# Reading mutations in a nanobody against L-rhamnose mutarotase

The target is L-rhamnose mutarotase from Alphaproteobacteria.

Target sequence: MSQRVCLALDLVDDQELISAYEKWHRVGNVPVEIVKSIADFGVENMEIFRAGNRMFMIMDVADNFSENVKAEADSKNPHVQKWGELMKKFQQPIPAAGPDGTWFPMENIYRLTDHIAYYKDKS

Starting nanobody, numbered sequentially along the chain: DVQLVESGGGLVQAGGSLRLSCAASGFTVDDYNMYWGRQAPGKGREWVSFIKAGSDDTAYASSVKGRFTISRDNAKNTLYLQMNNLKPEDTALYYCAKSTVSLQGKFLSWGQGTQVTVSS

Co-folded model of the target and the binder:
């Protein structure tokens, strides 16, 4: 069963930069090497959502997914490094993440099925 | 093989001090922006301090500014967090993290963490 990883990041609150960021993420505008860097390392699906300048990323990852293994591989991948340099001009950190414009892990605070299971066991 | 191993946590009374270490292997710490973060029981993860690659530029969360100091020893490839005047609200699992480029932008690579418990 895959697991979900949820991350948050902001965009610089400038409509032209936001539009350019979205254009870069249209199908065909993301370099194939970036897509491979994600798909080959246990990320089964990834979606990014935006409301204003706030973004949320949801990934479905395999049970054996390792953020550290992927990060190490990415550090040695010049295509990923070049893509990251491009992304710097669009992105800014959320307050919880500090100054570095980093996709930041989100805490799950509620899961309905855990609550359903609890009440089934109590009845 | 990138690894970050935190140590130096423990139990300390309020007002006390601790020094955390983050031993890095598989990369040179001076080449990357480095962080300390923490996660208190029942709360989300938050950043604590930051040191910029190749420089002495640092930043701190407002809750720790003036009490905590991040530093780097390049000869030992190790990141440090000096924590002074500790408060019970500083109780958390503390992680170091390496900034890296991943997933459509920057991403953090986190260590396993070291527990800090501050008693009243």
């Amino acid at each position: 069963m895959s697991q979900r990883v949820c991350l948050a990041l902001d965009l610089v609150d400038d409509q032209e930069l936001i539009s350019a960021y979205e254009k870069w993420h249209r199908v065909g505008n993301v370099p194939v090497e970036i897509v491979k860097s994600i798909a080959d390392f246990g990320v089964e699906n990834m979606e990014i959502f935006r409301a204003g300048n706030r973004m949320f990323m949801i990934m479905d990852v395999a049970d054996n997914f390792s953020e550290n293994v992927k990060a190490e591989a990415d550090s040695k991948n010049p295509h990923v490094q070049k893509w990251g340099e491009l992304m710097k001009k669009f992105q800014q950190p959320i307050p919880a993440a500090g100054p570095d414009g980093t996709w930041f892990p989100m805490e799950n605070i509620y899961r309905l099925t855990d609550h359903i299971a609890y009440y089934k066991d109590k009845s | 093989d990138v690894q970050l191993v935190e140590s130096g946590g423990g139990l300390v009374q309020a007002g006390g001090s601790l020094r955390l270490s983050c031993a890095a292997s598989g990369f040179t710490v001076d080449d990357y922006n480095m962080y300390w973060g923490r996660q208190a029981p029942g709360k989300g993860r938050e950043w604590v301090s930051f040191i910029k690659a190749g420089s002495d530029d640092t930043a701190y969360a407002s809750s720790v500014k003036g009490r905590f100091t991040i530093s780097r020893d390049n000869a030992k490839n190790t990141l440090y967090l000096q924590m002074n005047n500790l408060k019970p609200e500083d109780t958390a699992l503390y992680y170091c993290a390496k900034s890296t480029v991943s997933l459509q932008g920057k991403f953090l690579s986190w260590g396993q963490g070291t527990q800090v418990t501050v008693s009243s």

Every structure here, and every gain, loss or tie in binding, is computed rather than measured.

## The edges of the binding loops

Do Y32L and K98D together bring about stronger binding than that of the starting nanobody?

Result: No, predicted binding weakens greatly. Binder Tyr32 in CDR1 only grazes target Ser75, and binder Lys98 in CDR3 has no lasting partner, yet the mutant cannot be placed reliably. The contacts do not explain the loss.

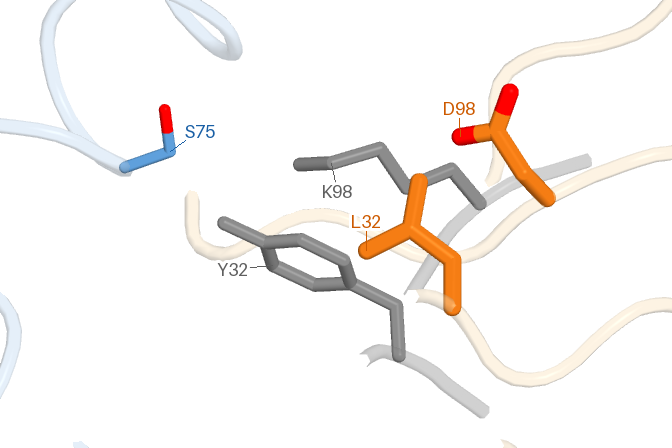
Y32L and K98D are shown with target Ser75, with old side chains gray, new ones orange and target residues blue. In every panel, a dashed line is a polar contact in that particular model; the description keeps to bonds found in a majority of the models.

With L108T, is binding tightened or loosened?

Result: Loosened, by the prediction. Leu108 in CDR3 rests against target Thr102, whereas the threonine mutant finds no dependable pose. A smaller, more polar side chain may cover this patch poorly.

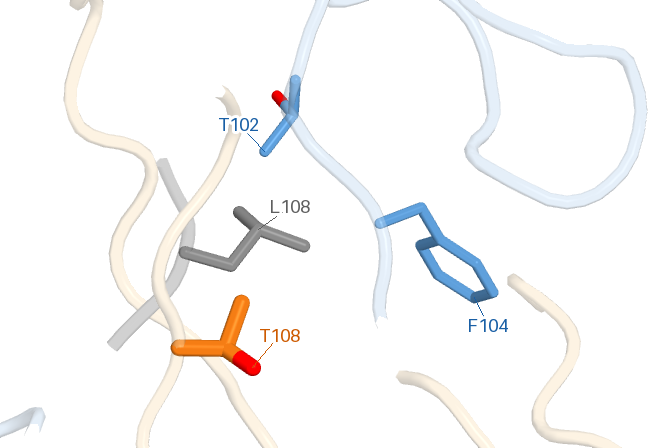
L108T is overlaid on the parent's pose, with target Thr102 and Phe104.

## CDR3 and the hydrophobic pocket

What happens to affinity when L103M is introduced?

Result: Predicted affinity rises, and this mutant becomes the parent, the design that receives further mutations. Like leucine, binder Met103 touches target Met46, Met59 and Lys70. It gives up a backbone hydrogen bond to target Trp103 but reaches target Ile38, suggesting that a longer, flexible side chain fills this greasy pocket better.

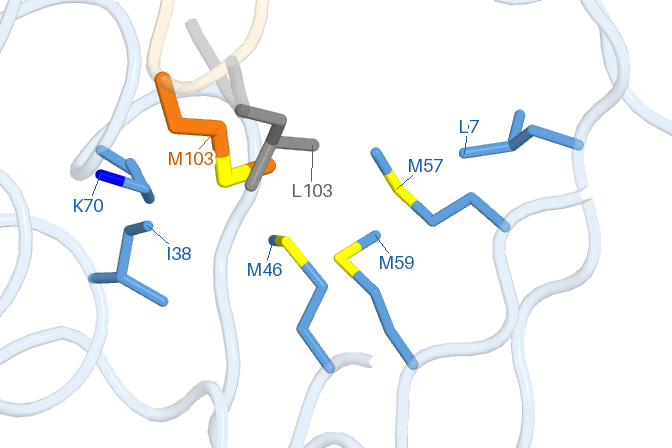
L103M is shown with target Ile38, Met46, Met59 and Lys70.

Does binding survive V101H and F107V intact?

Result: No, it is predicted to weaken. Binder residue 101 leaves target Gln81 for Asp100, and the pose shifts. Binder Phe107 lies against target Leu7, Met57 and Trp103, while valine meets only Glu67. Losing that hydrophobic cluster is a plausible cost, though either mutation could be responsible.

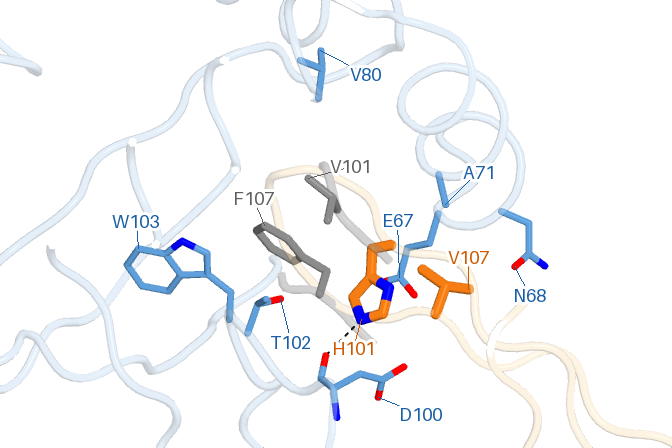
V101H and F107V are shown with target Glu67, Asp100 and Trp103.

Do G105T and L108F give stronger binding than the parent's?

Result: No, modelled binding weakens sharply, with no trustworthy pose. Binder Gly105 skims target Met87 and Gln91, and binder Leu108 touches target Thr102 and Phe104. Both mutations add bulk, which CDR3 may have no room for.

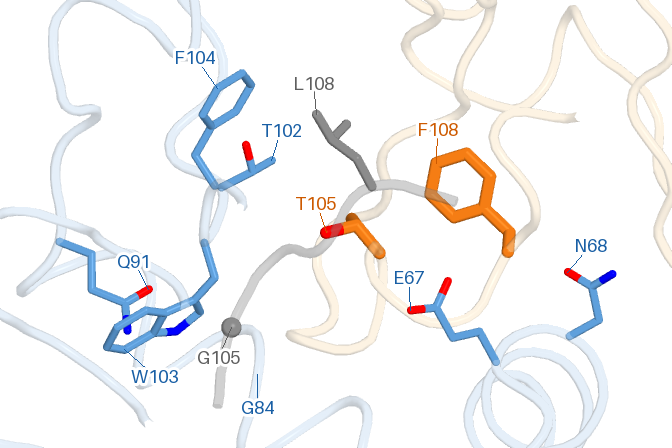
G105T and L108F are overlaid on the parent's pose, with target Gln91, Thr102 and Phe104.

## The target's Asp100 loop and the pocket

With Y35R and G105S, is binding tightened or loosened?

Result: Greatly loosened, as computed. Tyr35 in CDR1 covers target Pro99 and Asp100, whereas arginine hydrogen-bonds to the target backbone at Ala97 and Pro99. Binder Ser105 finds no stable partner. The pose shifts and binder Met103 loses target Met46 and Met59, so the disturbance apparently reaches the pocket.

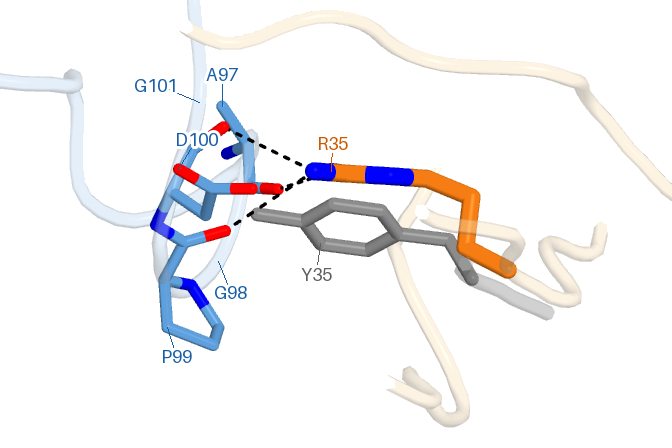
Y35R is shown with target Ala97, Pro99 and Asp100.

What happens to affinity when F50L and M103F are introduced?

Result: Predicted affinity rises, and both mutations pass into the parent. Leu50 in CDR2 keeps target Pro99 but loses Asp100. Binder Phe103 retains target Ile38, Met46 and Lys70, exchanges Met59 for Met57, and adds a backbone hydrogen bond to Trp83. An aromatic ring plausibly suits this methionine-rich pocket, although the pair is tested together.

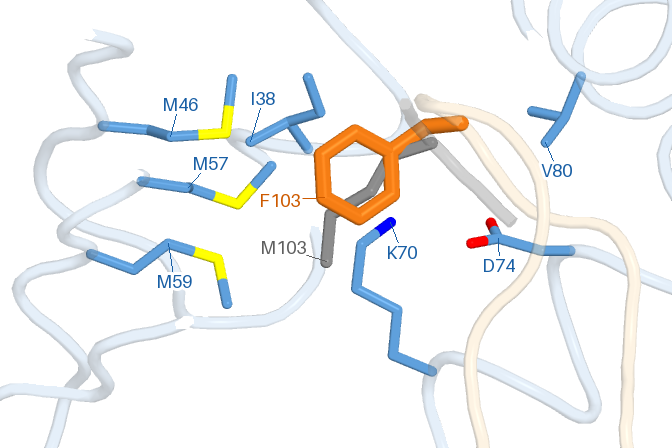
M103F is shown with target Ile38, Met46, Met57 and Lys70.

Does binding survive S102M intact?

Result: No, it is predicted to weaken severely. Ser102 in CDR3 hydrogen-bonds to target Asp74. Methionine touches more of the target, adding Glu67, Lys70 and Ala71, but cannot make that bond, and binder Val101 loses its backbone bond to target Gln81. The bulk probably crowds the loop.

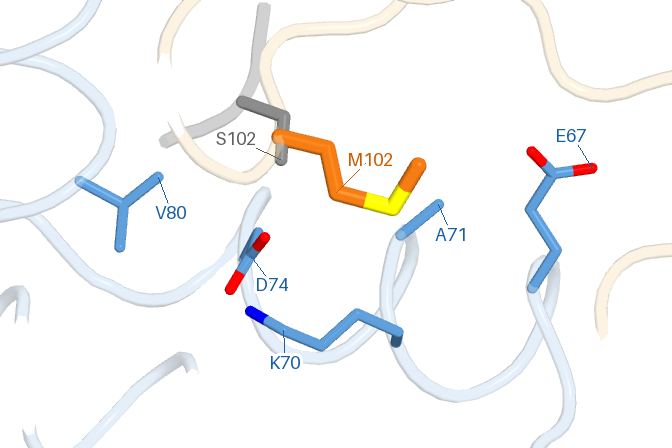
S102M is shown with target Glu67, Lys70, Ala71 and Asp74.

Do Y35N and L50F bring about stronger binding than the parent's?

Result: Yes, stronger binding is predicted, and this mutant becomes the parent. Binder Asn35 keeps a hydrogen bond to target Asp100 without tyrosine's packing or its bond to the backbone. The restored binder Phe50 covers target Asp100 as well as Pro99. A compact polar group beside one ring may suit this loop, but neither mutation can be credited alone.

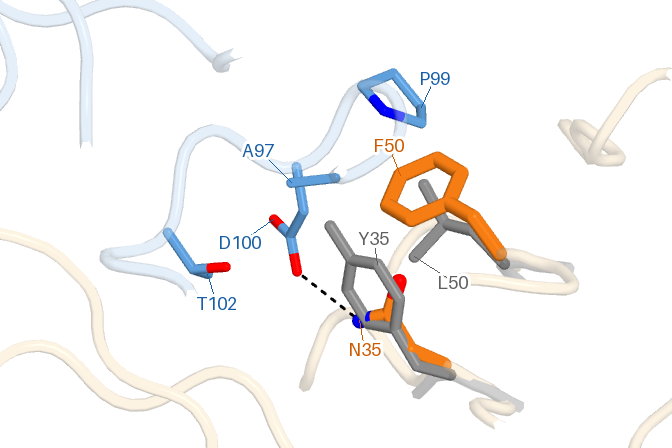
Y35N and L50F are shown with target Pro99 and Asp100.

## The tip of CDR3

With F103L, is binding tightened or loosened?

Result: Much loosened, according to the prediction. Binder Leu103 keeps only target Ile38, losing Met46, Lys70 and the backbone bond to Trp83. This single mutation isolates the value of phenylalanine, which seems to fill space that leucine leaves empty.

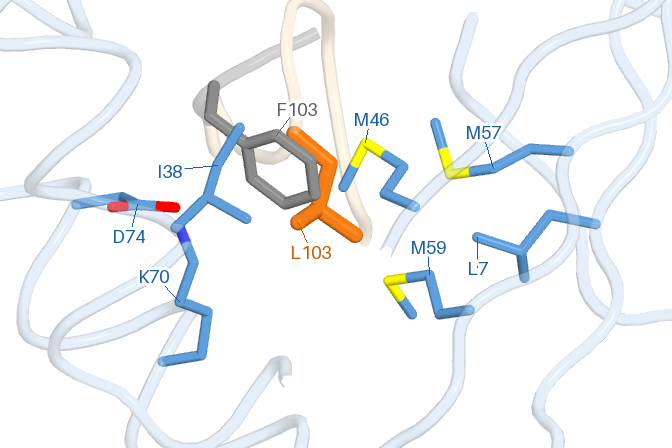
F103L is shown with target Ile38, Met46 and Lys70.

What happens to affinity when S102N and F103K are introduced?

Result: Computed affinity falls steeply, and no reliable pose emerges. Asparagine enlarges the binder residue facing target Asp74, while lysine would bring a charge against target Ile38 and Met46. Burying that charge is likely costly, though asparagine may contribute too.

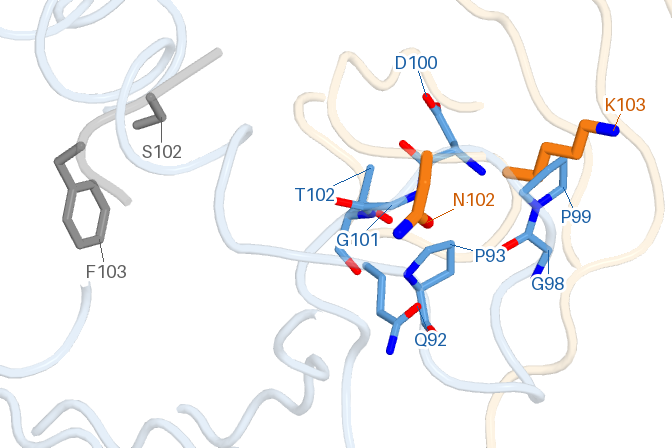
S102N and F103K are overlaid on the parent's pose, with target Gln92, Pro99 and Asp100.

## Around the target's Lys88 and Trp103

Does binding survive N35Y and K106R intact?

Result: No, modelled binding weakens. Arg106 in CDR3 preserves lysine's salt bridge to target Asp100 but puts its positive charge near target Lys88. Binder Tyr35 adds packing along target Gly98 to Asp100, while binder Asn33 and Ala59 lose packing on that stretch. Repulsion, crowding or both could be at work.

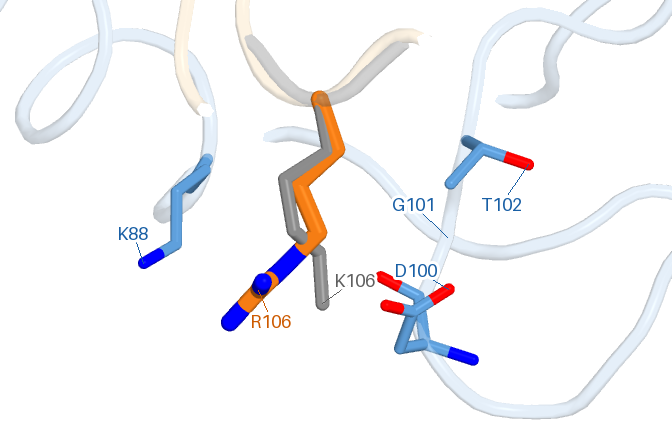
K106R is shown with target Lys88, Asp100 and Thr102.

Does V101Y give stronger binding than the parent's?

Result: No, predicted binding is far weaker. Binder Val101 sits against the target helix at Gln81, Gly84 and Glu85. Tyrosine gains hydrogen bonds to target Glu85 and Lys88 but loses Gln81, and binder Asn35 loses its bond to target Asp100. The large ring seems to win local contacts at the expense of the wider fit.

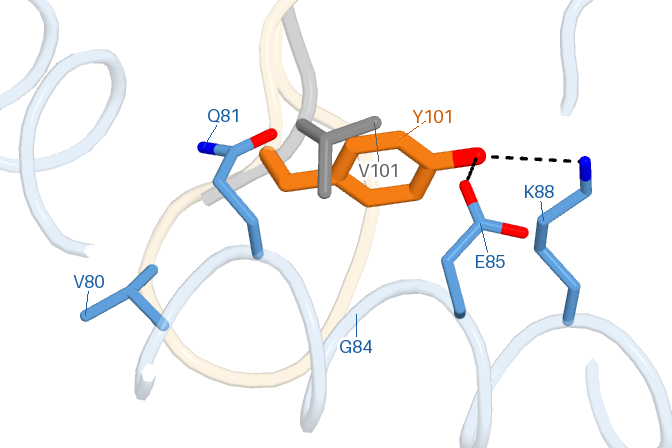
V101Y is shown with target Gln81, Gly84, Glu85 and Lys88.

With F50I and F107V, is binding tightened or loosened?

Result: Greatly loosened in the model, which yields no convincing pose. The binder loses one ring from target Pro99 and Asp100, and another from target Leu7, Met57 and Trp103. Short, branched side chains probably cannot cover the same surfaces.

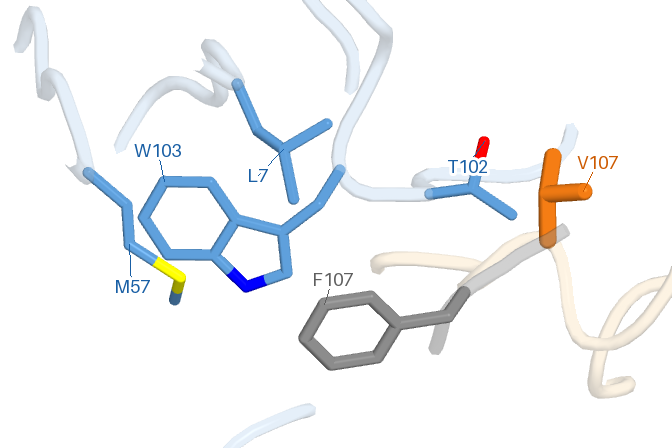
F107V is overlaid on the parent's pose, with target Leu7, Met57 and Trp103.

## The target's aspartates and the pocket walls

What happens to affinity when S102G and F103W are introduced?

Result: Predicted affinity holds about steady, and the parent is kept. Binder Gly102 loses the hydrogen bond to target Asp74, while binder Trp103 keeps phenylalanine's contacts and adds target Met57 and Met59. A loss and a gain may cancel, or both mutations may be nearly neutral.

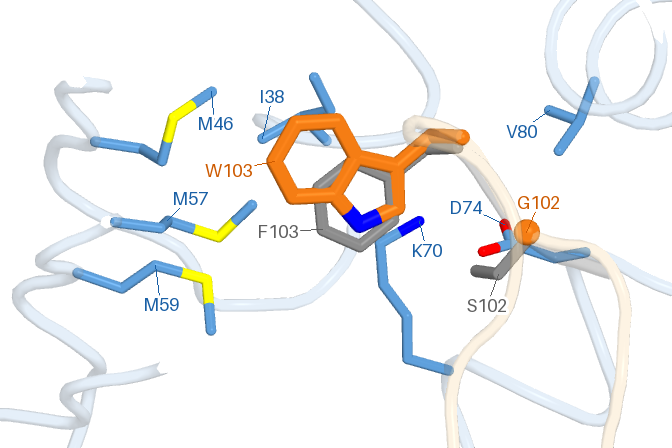
S102G and F103W are shown with target Met46, Met57, Met59 and Asp74.

Does binding survive N33D and S99G intact?

Result: No, it is expected to weaken drastically, and the pose becomes uncertain. Asn33 in CDR1 and Ser99 in CDR3 both hydrogen-bond to target Asp100. Aspartate would set one negative charge against another, and glycine removes a hydroxyl, so both may hurt.

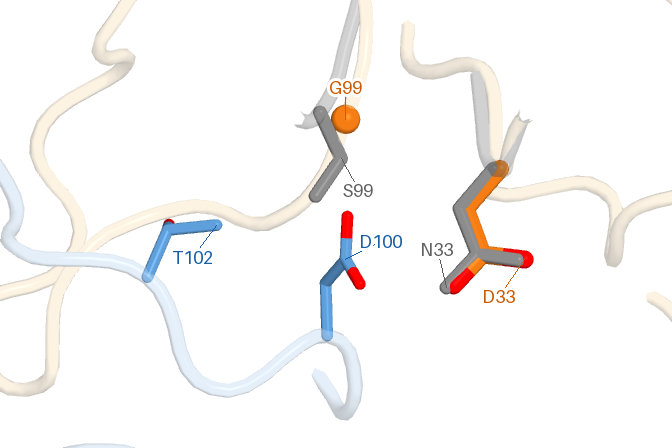
N33D and S99G are overlaid on the parent's pose, with target Asp100 and Thr102.

Do S102K and G105V bring about stronger binding than the parent's?

Result: No, computed binding is much weaker, with no credible pose. Lysine could in principle pair with target Asp74, but is far longer than serine. Valine adds bulk where binder Gly105 brushes target Gly84, Met87, Lys88 and Gln91. Both positions may need to stay small.

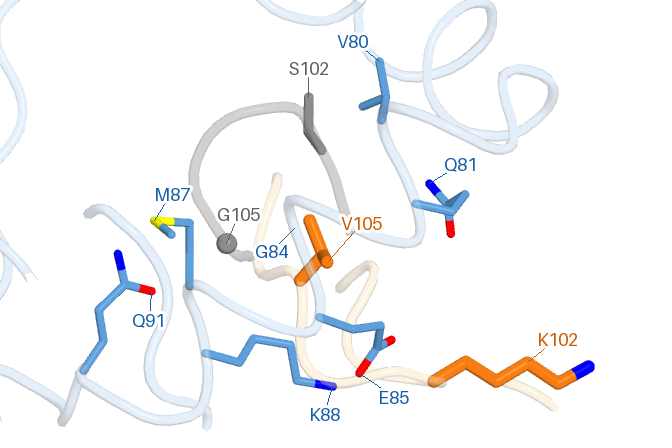
S102K and G105V are overlaid on the parent's pose, with target Gly84, Met87, Lys88 and Gln91.

With F103Y and F107L, is binding tightened or loosened?

Result: Loosened a great deal, by the prediction. Binder Tyr103 stays against target Ile38 and Met46 and reaches Ile34, but loses Lys70 and the backbone bond to Trp83. Binder Leu107 leaves target Leu7, Met57 and Trp103, merely grazing Ala71 and Thr102. A buried hydroxyl, the missing ring at 107 or both could explain the drop.

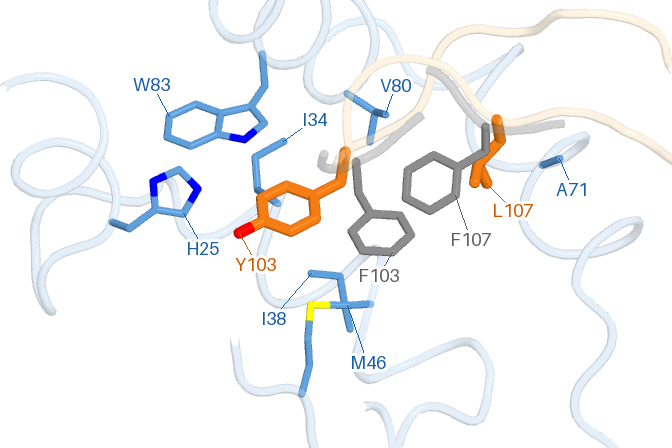
F103Y and F107L are shown with target Ile34, Ile38, Met46 and Trp83.

## What this target wants from a binder

The best design in the series carries Y35N and L103F, with position 50 back at phenylalanine. It is predicted to bind far better than the start, with a confidently modelled interface.

Its sequence: DVQLVESGGGLVQAGGSLRLSCAASGFTVDDYNMNWGRQAPGKGREWVSFIKAGSDDTAYASSVKGRFTISRDNAKNTLYLQMNNLKPEDTALYYCAKSTVSFQGKFLSWGQGTQVTVSS

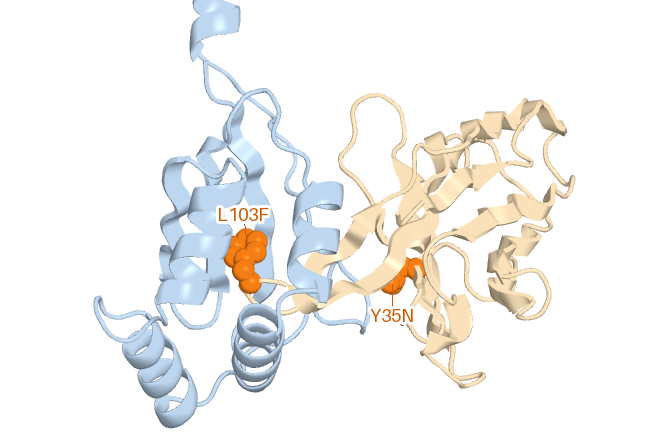
The final complex shows the target in pale blue and the binder in pale orange, with side chains that differ from the start as orange spheres.

The predictions favor a large, nonpolar aromatic side chain at binder position 103, against target Ile38 and Met46. Phenylalanine is best supported, and tryptophan ties when paired with Gly102. They also favor keeping binder Phe107 on target Leu7, Met57 and Trp103, though that evidence comes from double mutants. Nearby, they prefer binder Val101, Leu108 and a small residue at 102. Every mutant replacing binder Gly105 fares much worse, but each carries a second mutation.

Around target Asp100, the favored binder offers hydrogen bonds from Asn33, Asn35 and Ser99, a salt bridge from Lys106 and packing from Phe50. The predictions argue against bulk at binder positions 101 and 102 and, more tentatively, against charge in the pocket or like charges beside target Asp100 and Lys88. Extra contacts at one residue do not guarantee tighter predicted binding.